# A nanobody against a DUF7673 family protein

The surface covered by this nanobody spans a helix near the target's N terminus, the end of a later helix with the loop that follows it, and part of the C-terminal tail. The target is a DUF7673 family protein from Comamonadaceae, possibly just one domain of it. Every structure and binding outcome here is computed, and none is measured.

Target: MRPWHPTAEQLDALAKLWQLGQGDSSGEKAAAKLLLGLYNGRRFPFDLTDLRLLDEANLARALLVLEMDARPRQEVHELLGMIFQHPRGHFGDEFEWRAYELRLKGRTKKAFLPERARLCPVERV

Starting nanobody: EVQLVESGGGVVQPGGSLRLSCVASRISFRLFIGAWYRQTPGNQRDWLATIYGGGITQYADSVKGRFTVSRDNAKNTVYLQMNSLRPEDTALYYCRDTLRDYWGQGTLVTVSS

Predicted starting complex, target first:
């Protein structure tokens, strides 16, 4: 295992892509699908051509997050839980709920309640 | 909308200490990712430190070991403890909500004898 520490810029990019990915536009869904691919690429394969849907700033963020996660010490859902102080320490249920909303292959591991969405930031900037 | 108010700036001698505060209002505690920047005349704002809702901190190399960022979640407040201050630390210090890109008004720190 290779030691690695996310930079401030990489953590910022992850947080912003997560927030972007809570929206309904094609670019917003592309950000969500990218992060789902990093969360579980076998269940949620990511179409690389969806990167074309991101504006310049968010493409730069996507590239930072890809670099960050290429040799990870922690998973993106764990990093998000630490970034936003999730009560259970990770965003696993939030990722599963988002995959369900987007009707992606795989199944939500647990029944998802709307209250869980309110425990995690779902805010567009 | 987020409102950020910095305080705690002032004049100190070299080697002295100050604690800056940034009160963030109109945001839930978990959504605030606080960062400190500083700016001298004619220059861009320099990033110093970031603190996340879960308490992860990151520092610019120029201030590691001298500055500590912390947060008080009950008060929606982020602090910057500045120790071993040097004349080159003289600047206007800003608090930023990194997620929403809001900035405070700044608080002036002057380090001189």
């Amino acid at each position: 295992m290779r030691p690695w520490h996310p930079t401030a810029e990489q953590l910022d990019a992850l947080a912003k892509l997560w927030q972007l990915g809570q929206g309904d536009s094609s670019g917003e869904k592309a950000a969500a699908k990218l992060l789902l691919g990093l969360y579980n690429g076998r269940r949620f394969p990511f179409d690389l051509t969806d990167l074309r849907l991101l504006d310049e700033a968010n493409l730069a963020r996507a590239l930072l997050v890809l670099e960050m996660d290429a040799r990870p010490r922690q998973e993106v859902h764990e990093l998000l839980g630490m970034i936003f102080q999730h009560p259970r320490g990770h965003f696993g249920d939030e990722f599963e709920w988002r995959a369900y909303e987007l009707r992606l292959k795989g199944r939500t591991k647990k029944a998802f309640l709307p209250e869980r969405a309110r425990l995690c930031p779902v805010e567009r900037v | 909308e987020v409102q950020l108010v910095e305080s705690g700036g002032g004049v100190v001698q070299p080697g002295g200490s100050l604690r800056l505060s940034c009160v963030a209002s109109r945001i839930s505690f978990r959504l605030f990712i606080g960062a400190w920047y500083r700016q001298t005349p004619g220059n861009q704002r320099d990033w110093l430190a970031t603190i996340y809702g879960g308490g992860i901190t990151q520092y610019a190399d120029s201030v590691k070991g001298r500055f500590t960022v912390s947060r008080d979640n009950a008060k929606n407040t982020v602090y910057l403890q500045m120790n071993s201050l040097r004349p080159e630390d003289t600047a206007l210090y800003y608090c930023r909500d990194t997620l929403r890109d809001y900035w405070g008004q700044g608080t002036l720190v002057t380090v001189s004898s």

Numbering is sequential along each chain rather than by an antibody scheme. In the starting model, CDR1 lies against target F84, and CDR2 reaches target A8, L11, M82 and I83. CDR3 meets target Q19, F84 and the tail. Each trial swaps residues in the nanobody and is compared with the running best, initially the starting design.

## The CDR2 turn and the CDR3 loop

Trial 1 makes G54N, and predicted binding is reduced. The glycine forms a backbone-to-backbone hydrogen bond with target M82, whereas the asparagine variant cannot be placed on the target with confidence. A side chain this large may fit poorly where the two backbones meet, though the uncertain model cannot confirm that.

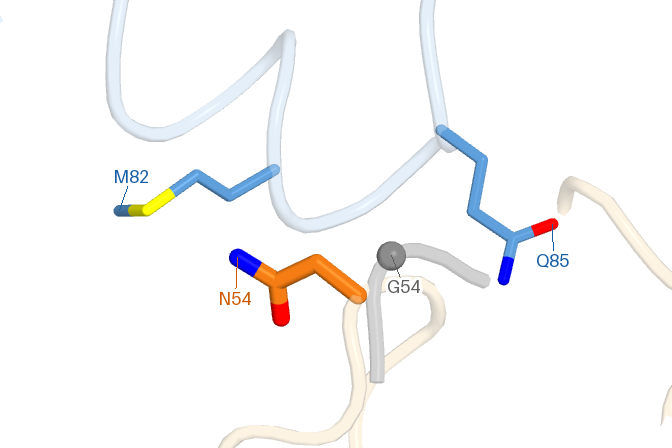
G54N near target M82 and Q85, with the old side chain in gray, the new one in orange and target residues in blue. Here and below, any dashes link polar atoms that lie close in one sampled model; the description keeps to bonds found in a majority of the models.

With R96I in trial 2, predicted binding is essentially unchanged. The arginine sits near target K16, another positive charge, while isoleucine makes no consistent contact. Elsewhere, the nanobody's R30 gains packing on target F84 and its R100 loses packing on target V125. Removing the like charge brings no clear benefit, and R96 stays.

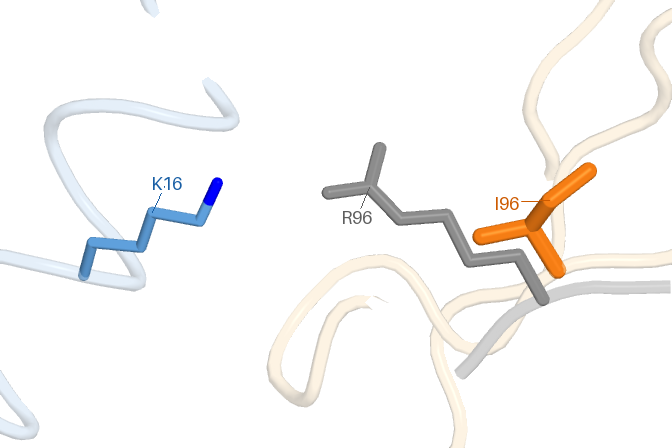
R96I beside target K16.

Trial 3, T98N, is predicted to bind far better. Threonine only grazes target D12 and K16, but asparagine hydrogen-bonds to D12, its amide being a natural donor for a carboxylate. The nanobody's Y52 also gains hydrogen bonds to target D12 and the backbone of target A8, and its D101 forms a salt bridge with target K16. The swap seems to settle a whole polar network along this helix, and it enters the running best.

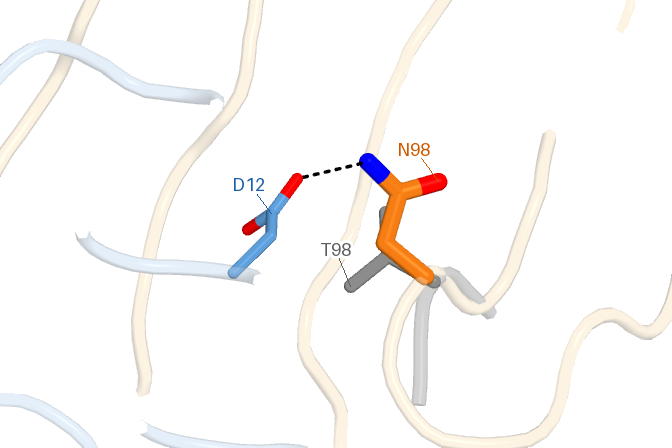
T98N beside target D12.

## Around target F84

In trial 4, R30H+G54F is strongly disfavored by the calculation. Before the swaps, R30 hydrogen-bonds to the backbone of target F84 and rests on target Q85, while G54 pairs with the backbone of target M82. Afterwards there is no reliable binding arrangement. Losing the arginine's reach or crowding the turn with a ring could each be responsible, and the pair cannot be separated.

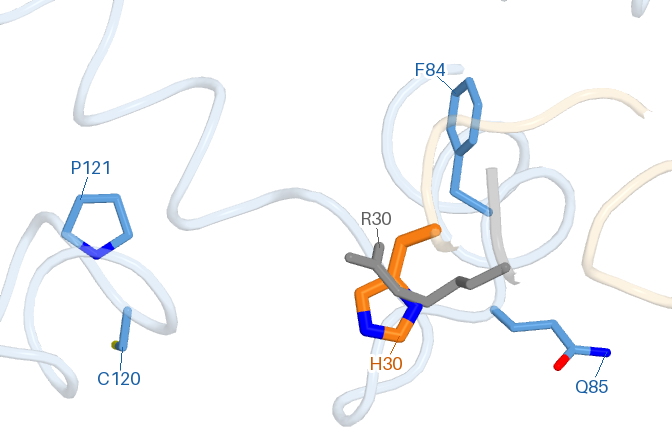
R30H with target F84, Q85, C120 and P121.

Predicted binding is sharply reduced by L99Y in trial 5. The CDR3 leucine nestles among target A15, K16, Q19 and F84. Tyrosine still packs on Q19 and F84 and hydrogen-bonds to Q19 through its backbone, but no longer packs on A15 or K16. The hydrogen bonds from nanobody N98 to target D12 and from nanobody Y52 to target A8 also disappear. The ring probably fits this hollow poorly and disturbs its neighbors.

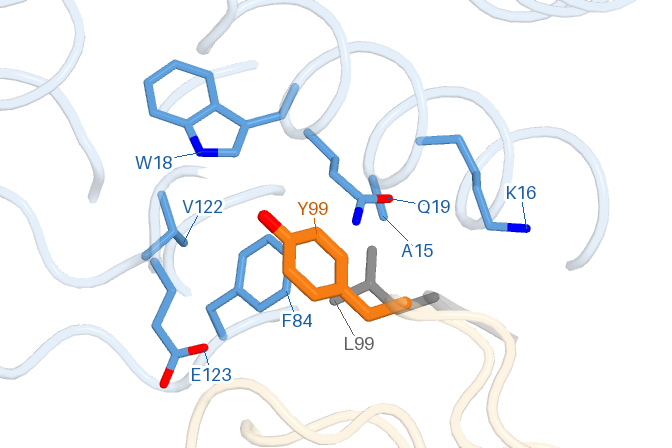
L99Y among target A15, K16, W18, Q19, F84, V122 and E123.

Trial 6 tests G54M, which is predicted to bind worse. Methionine preserves the backbone bond to target M82 and adds packing on target M82 and Q85. These extra contacts do not explain the decline, although a long side chain might strain the turn.

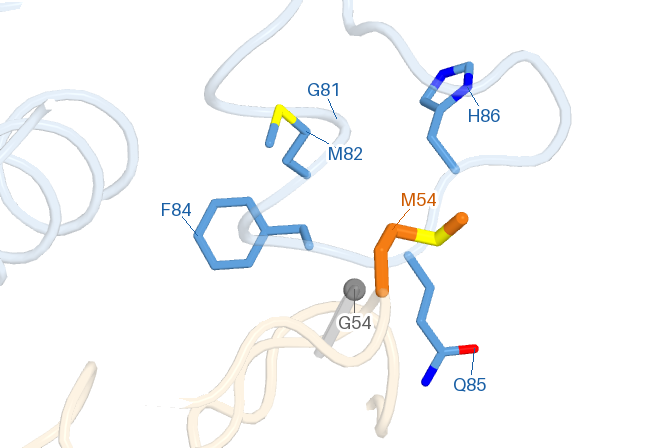
G54M with target G81, M82, F84, Q85 and H86.

L99D, in trial 7, is predicted to destabilize the complex greatly. The leucine's packing on target A15, K16, Q19 and F84 gives way to a model with no dependable placement. Aspartate offers little nonpolar surface and is costly to bury, which plausibly outweighs any attraction to K16.

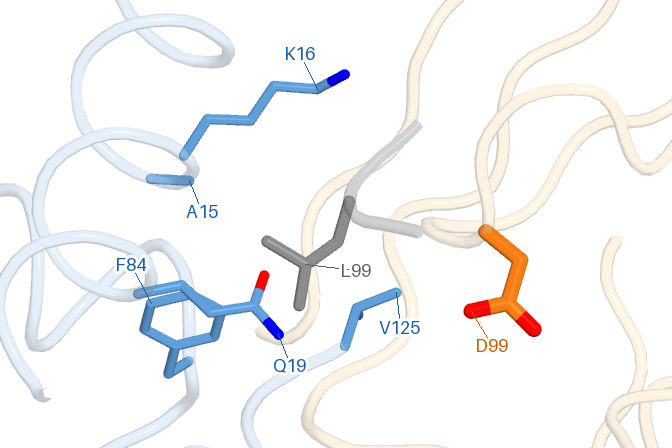
L99D, laid onto the earlier design's pose, with target A15, K16, Q19, F84 and V125.

## CDR1 and the flank of CDR2

Trial 8 combines S28D+I56L, and predicted binding is improved. In CDR1, S28 has no regular partner, while the aspartate just brushes target R124. In CDR2, leucine keeps the isoleucine's packing on target M82 and also reaches target H5. Nanobody R30 gains a backbone-to-backbone bond with target Q85. Meanwhile, nanobody L31 and R100 lose their contacts with target E123, and Y52 loses its bond to target A8. Better packing or a favorable charge could be behind the gain, so neither swap takes sole credit. Both are carried forward.

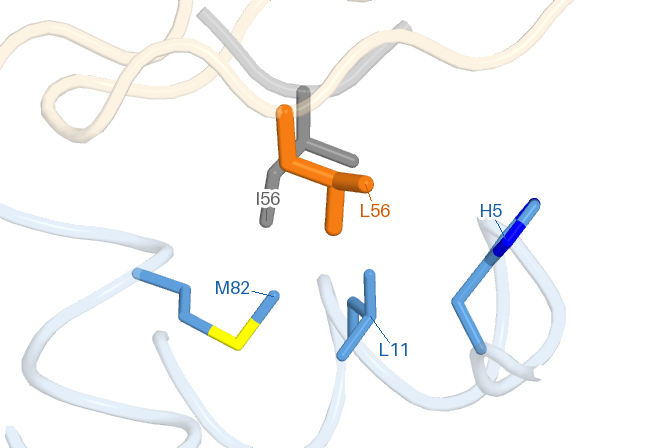
I56L with target H5, L11 and M82.

The pair R30L+T57H in trial 9 is predicted to bind much worse. R30 has a backbone bond with target Q85 and packs on target Q85 and L119, of which leucine retains only the packing on Q85. In CDR2, the threonine's faint contact with target H5 vanishes with histidine. The visible losses are mostly at position 30, but T57H may contribute.

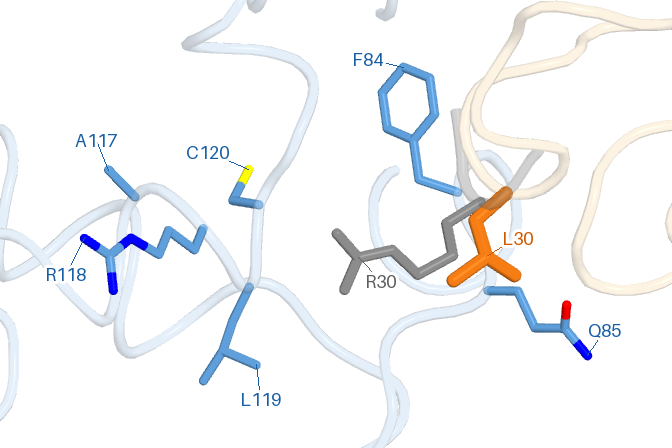
R30L with target F84, Q85, A117, R118, L119 and C120.

The calculation disfavors I33M in trial 10. The CDR1 isoleucine packs on target I83 and F84, and methionine keeps both while extending to target D12 and A15. The wider reach does not account for the result. Perhaps the compact, branched isoleucine fits this nonpolar patch better than a flexible chain that also approaches the charged D12.

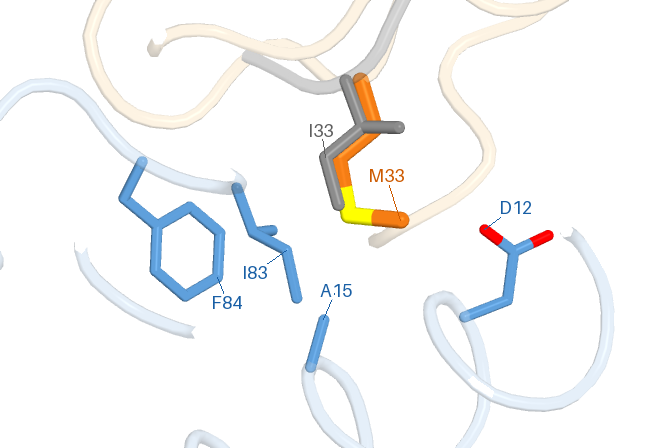
I33M with target D12, A15, I83 and F84.

Trial 11 makes R26K+R30K, and predicted binding is reduced. The nanobody's R26 lightly touches target E123, and lysine there finds no stable partner. At position 30, lysine packs on target Q85 and P121 but lacks the backbone bond to Q85 and the packing on target L119. Both charges are conserved, so arginine's shape or hydrogen bonding may matter at one or both positions.

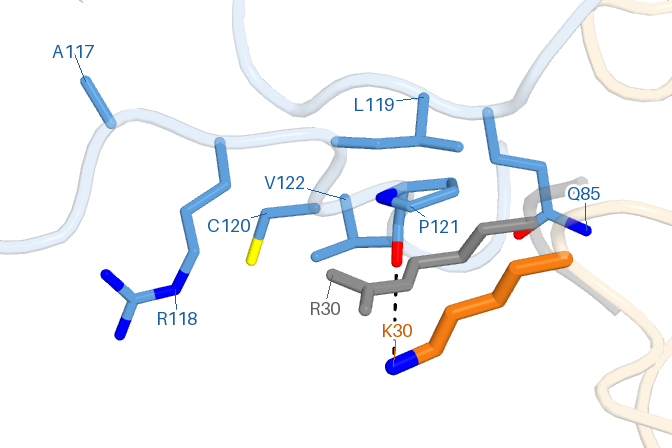
R30K with target Q85, A117, R118, L119, C120, P121 and V122.

F29N, in trial 12, leaves predicted binding about the same. The backbone of this CDR1 phenylalanine hydrogen-bonds to target Q85, whereas asparagine has no lasting contact. The backbones of nanobody N98 and L99 also lose bonds to target K16. Why these losses cost so little is unclear, and the running best keeps F29.

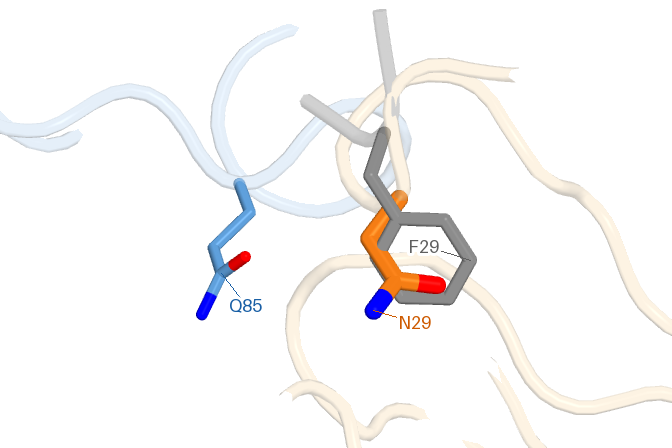
F29N beside target Q85.

## The helix faces under CDR2 and CDR3

In trial 13, predicted binding is effectively unchanged by G54A. Alanine holds the backbone bond with target M82 and adds packing on the same residue. Set beside asparagine and methionine, this suggests that the turn tolerates a methyl group but little more. Glycine is retained.

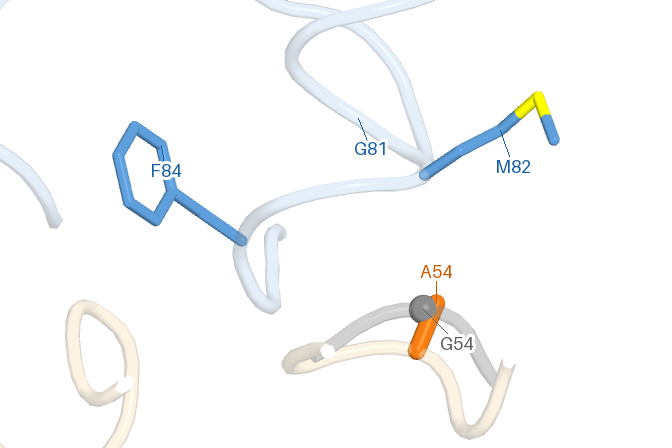
G54A with target G81, M82 and F84.

Trial 14, L99V, is predicted to destabilize the complex. Valine still packs on target Q19 and F84, but loses the leucine's packing on target A15 and K16 and its backbone bond to K16. Nanobody R96 moves close to the like-charged K16. In CDR2, Y52 loses its bond to target D12, L56 its packing on target M82, and Q58 its bond to target A8. Valine appears too short to fill the hollow.

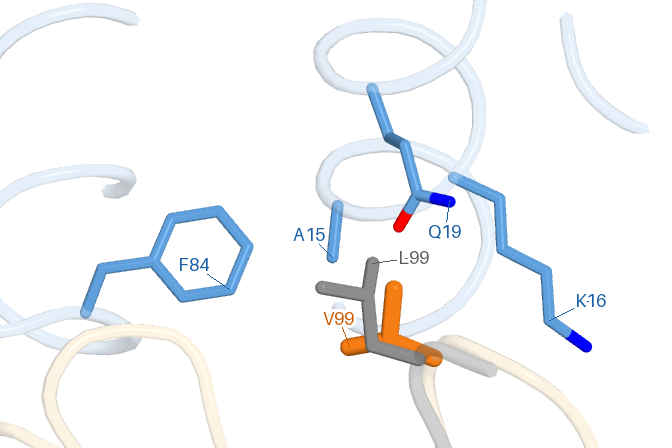
L99V with target A15, K16, Q19 and F84.

With L99T in trial 15, predicted binding is greatly reduced. Threonine merely skims target K16, Q19 and F84, where leucine packs, and nanobody Y52 again loses its bond to target D12. Threonine is about the size of valine but carries a hydroxyl, so its larger penalty suggests that nonpolar character matters here as well as length.

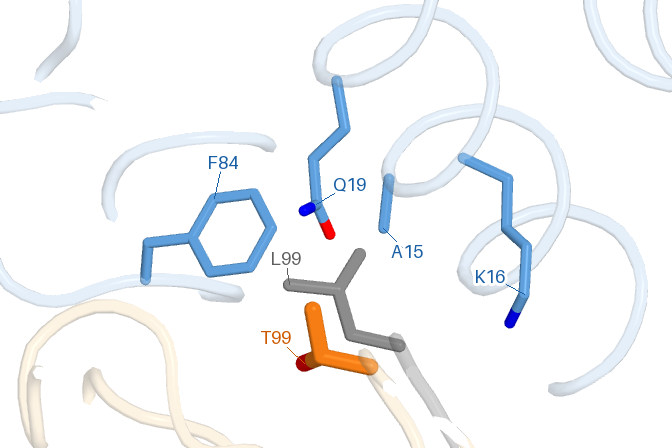
L99T with target A15, K16, Q19 and F84.

Trial 16 makes Q58A, and the calculation favors it. The CDR2 glutamine packs on target H5 and A8 and hydrogen-bonds to the backbone of target P6 and A8. Alanine only just meets A8, but nanobody Y52 regains its bond to the A8 backbone. The smaller side chain may let the tyrosine seat better, though the contacts alone do not show why the trade pays. The swap is kept.

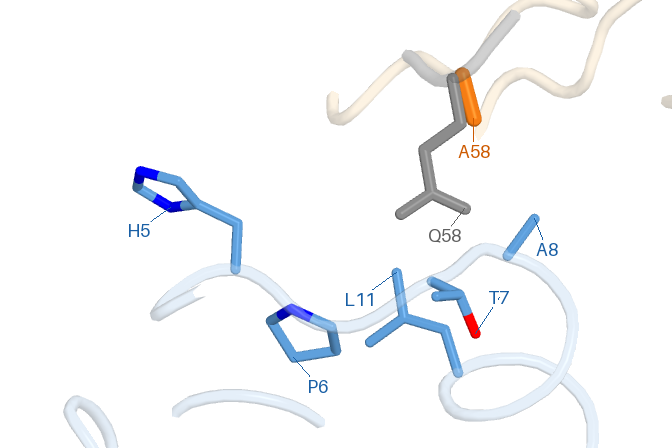
Q58A with target H5, P6, T7, A8 and L11.

## The assembled interface

The best design overall carries S28D+I56L+Q58A+T98N. It is predicted to bind far better than the starting nanobody, and its interface is modelled with confidence.

Final nanobody: EVQLVESGGGVVQPGGSLRLSCVASRIDFRLFIGAWYRQTPGNQRDWLATIYGGGLTAYADSVKGRFTVSRDNAKNTVYLQMNSLRPEDTALYYCRDNLRDYWGQGTLVTVSS

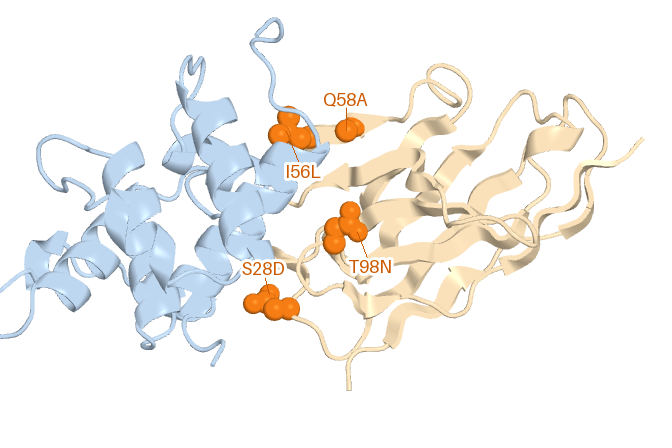
The whole final complex, with the target in pale blue, the nanobody in pale orange and the side chains that differ from the start as orange spheres.

## What this target wants from a binder

Along the target's N-terminal helix, the predictions favor polar partners for the charged residues. In the nanobody, N98 and Y52 hydrogen-bond to target D12, and D101 pairs with target K16. Of these, asparagine at 98 is directly tested and gives the largest predicted gain. Near target A8, alanine is preferred to glutamine at nanobody position 58.

Around target I83 and F84, the predictions favor well-fitted aliphatic side chains. Nanobody position 99 does best with leucine, while shorter, polar, charged and aromatic replacements all fare worse. Position 33 prefers isoleucine to methionine.

At target M82 and I83, the modelled interface relies on backbone pairing with nanobody G53 and G54. Glycine or alanine suits position 54, and larger residues are best avoided. Arginine at nanobody position 30, against target Q85 and L119, looks worth keeping, although it is only ever replaced alongside another swap. Likewise, D28 and L56 are supported only as a pair. Extra contacts alone are a poor guide, since both methionine swaps touch more of the target and are predicted to bind worse.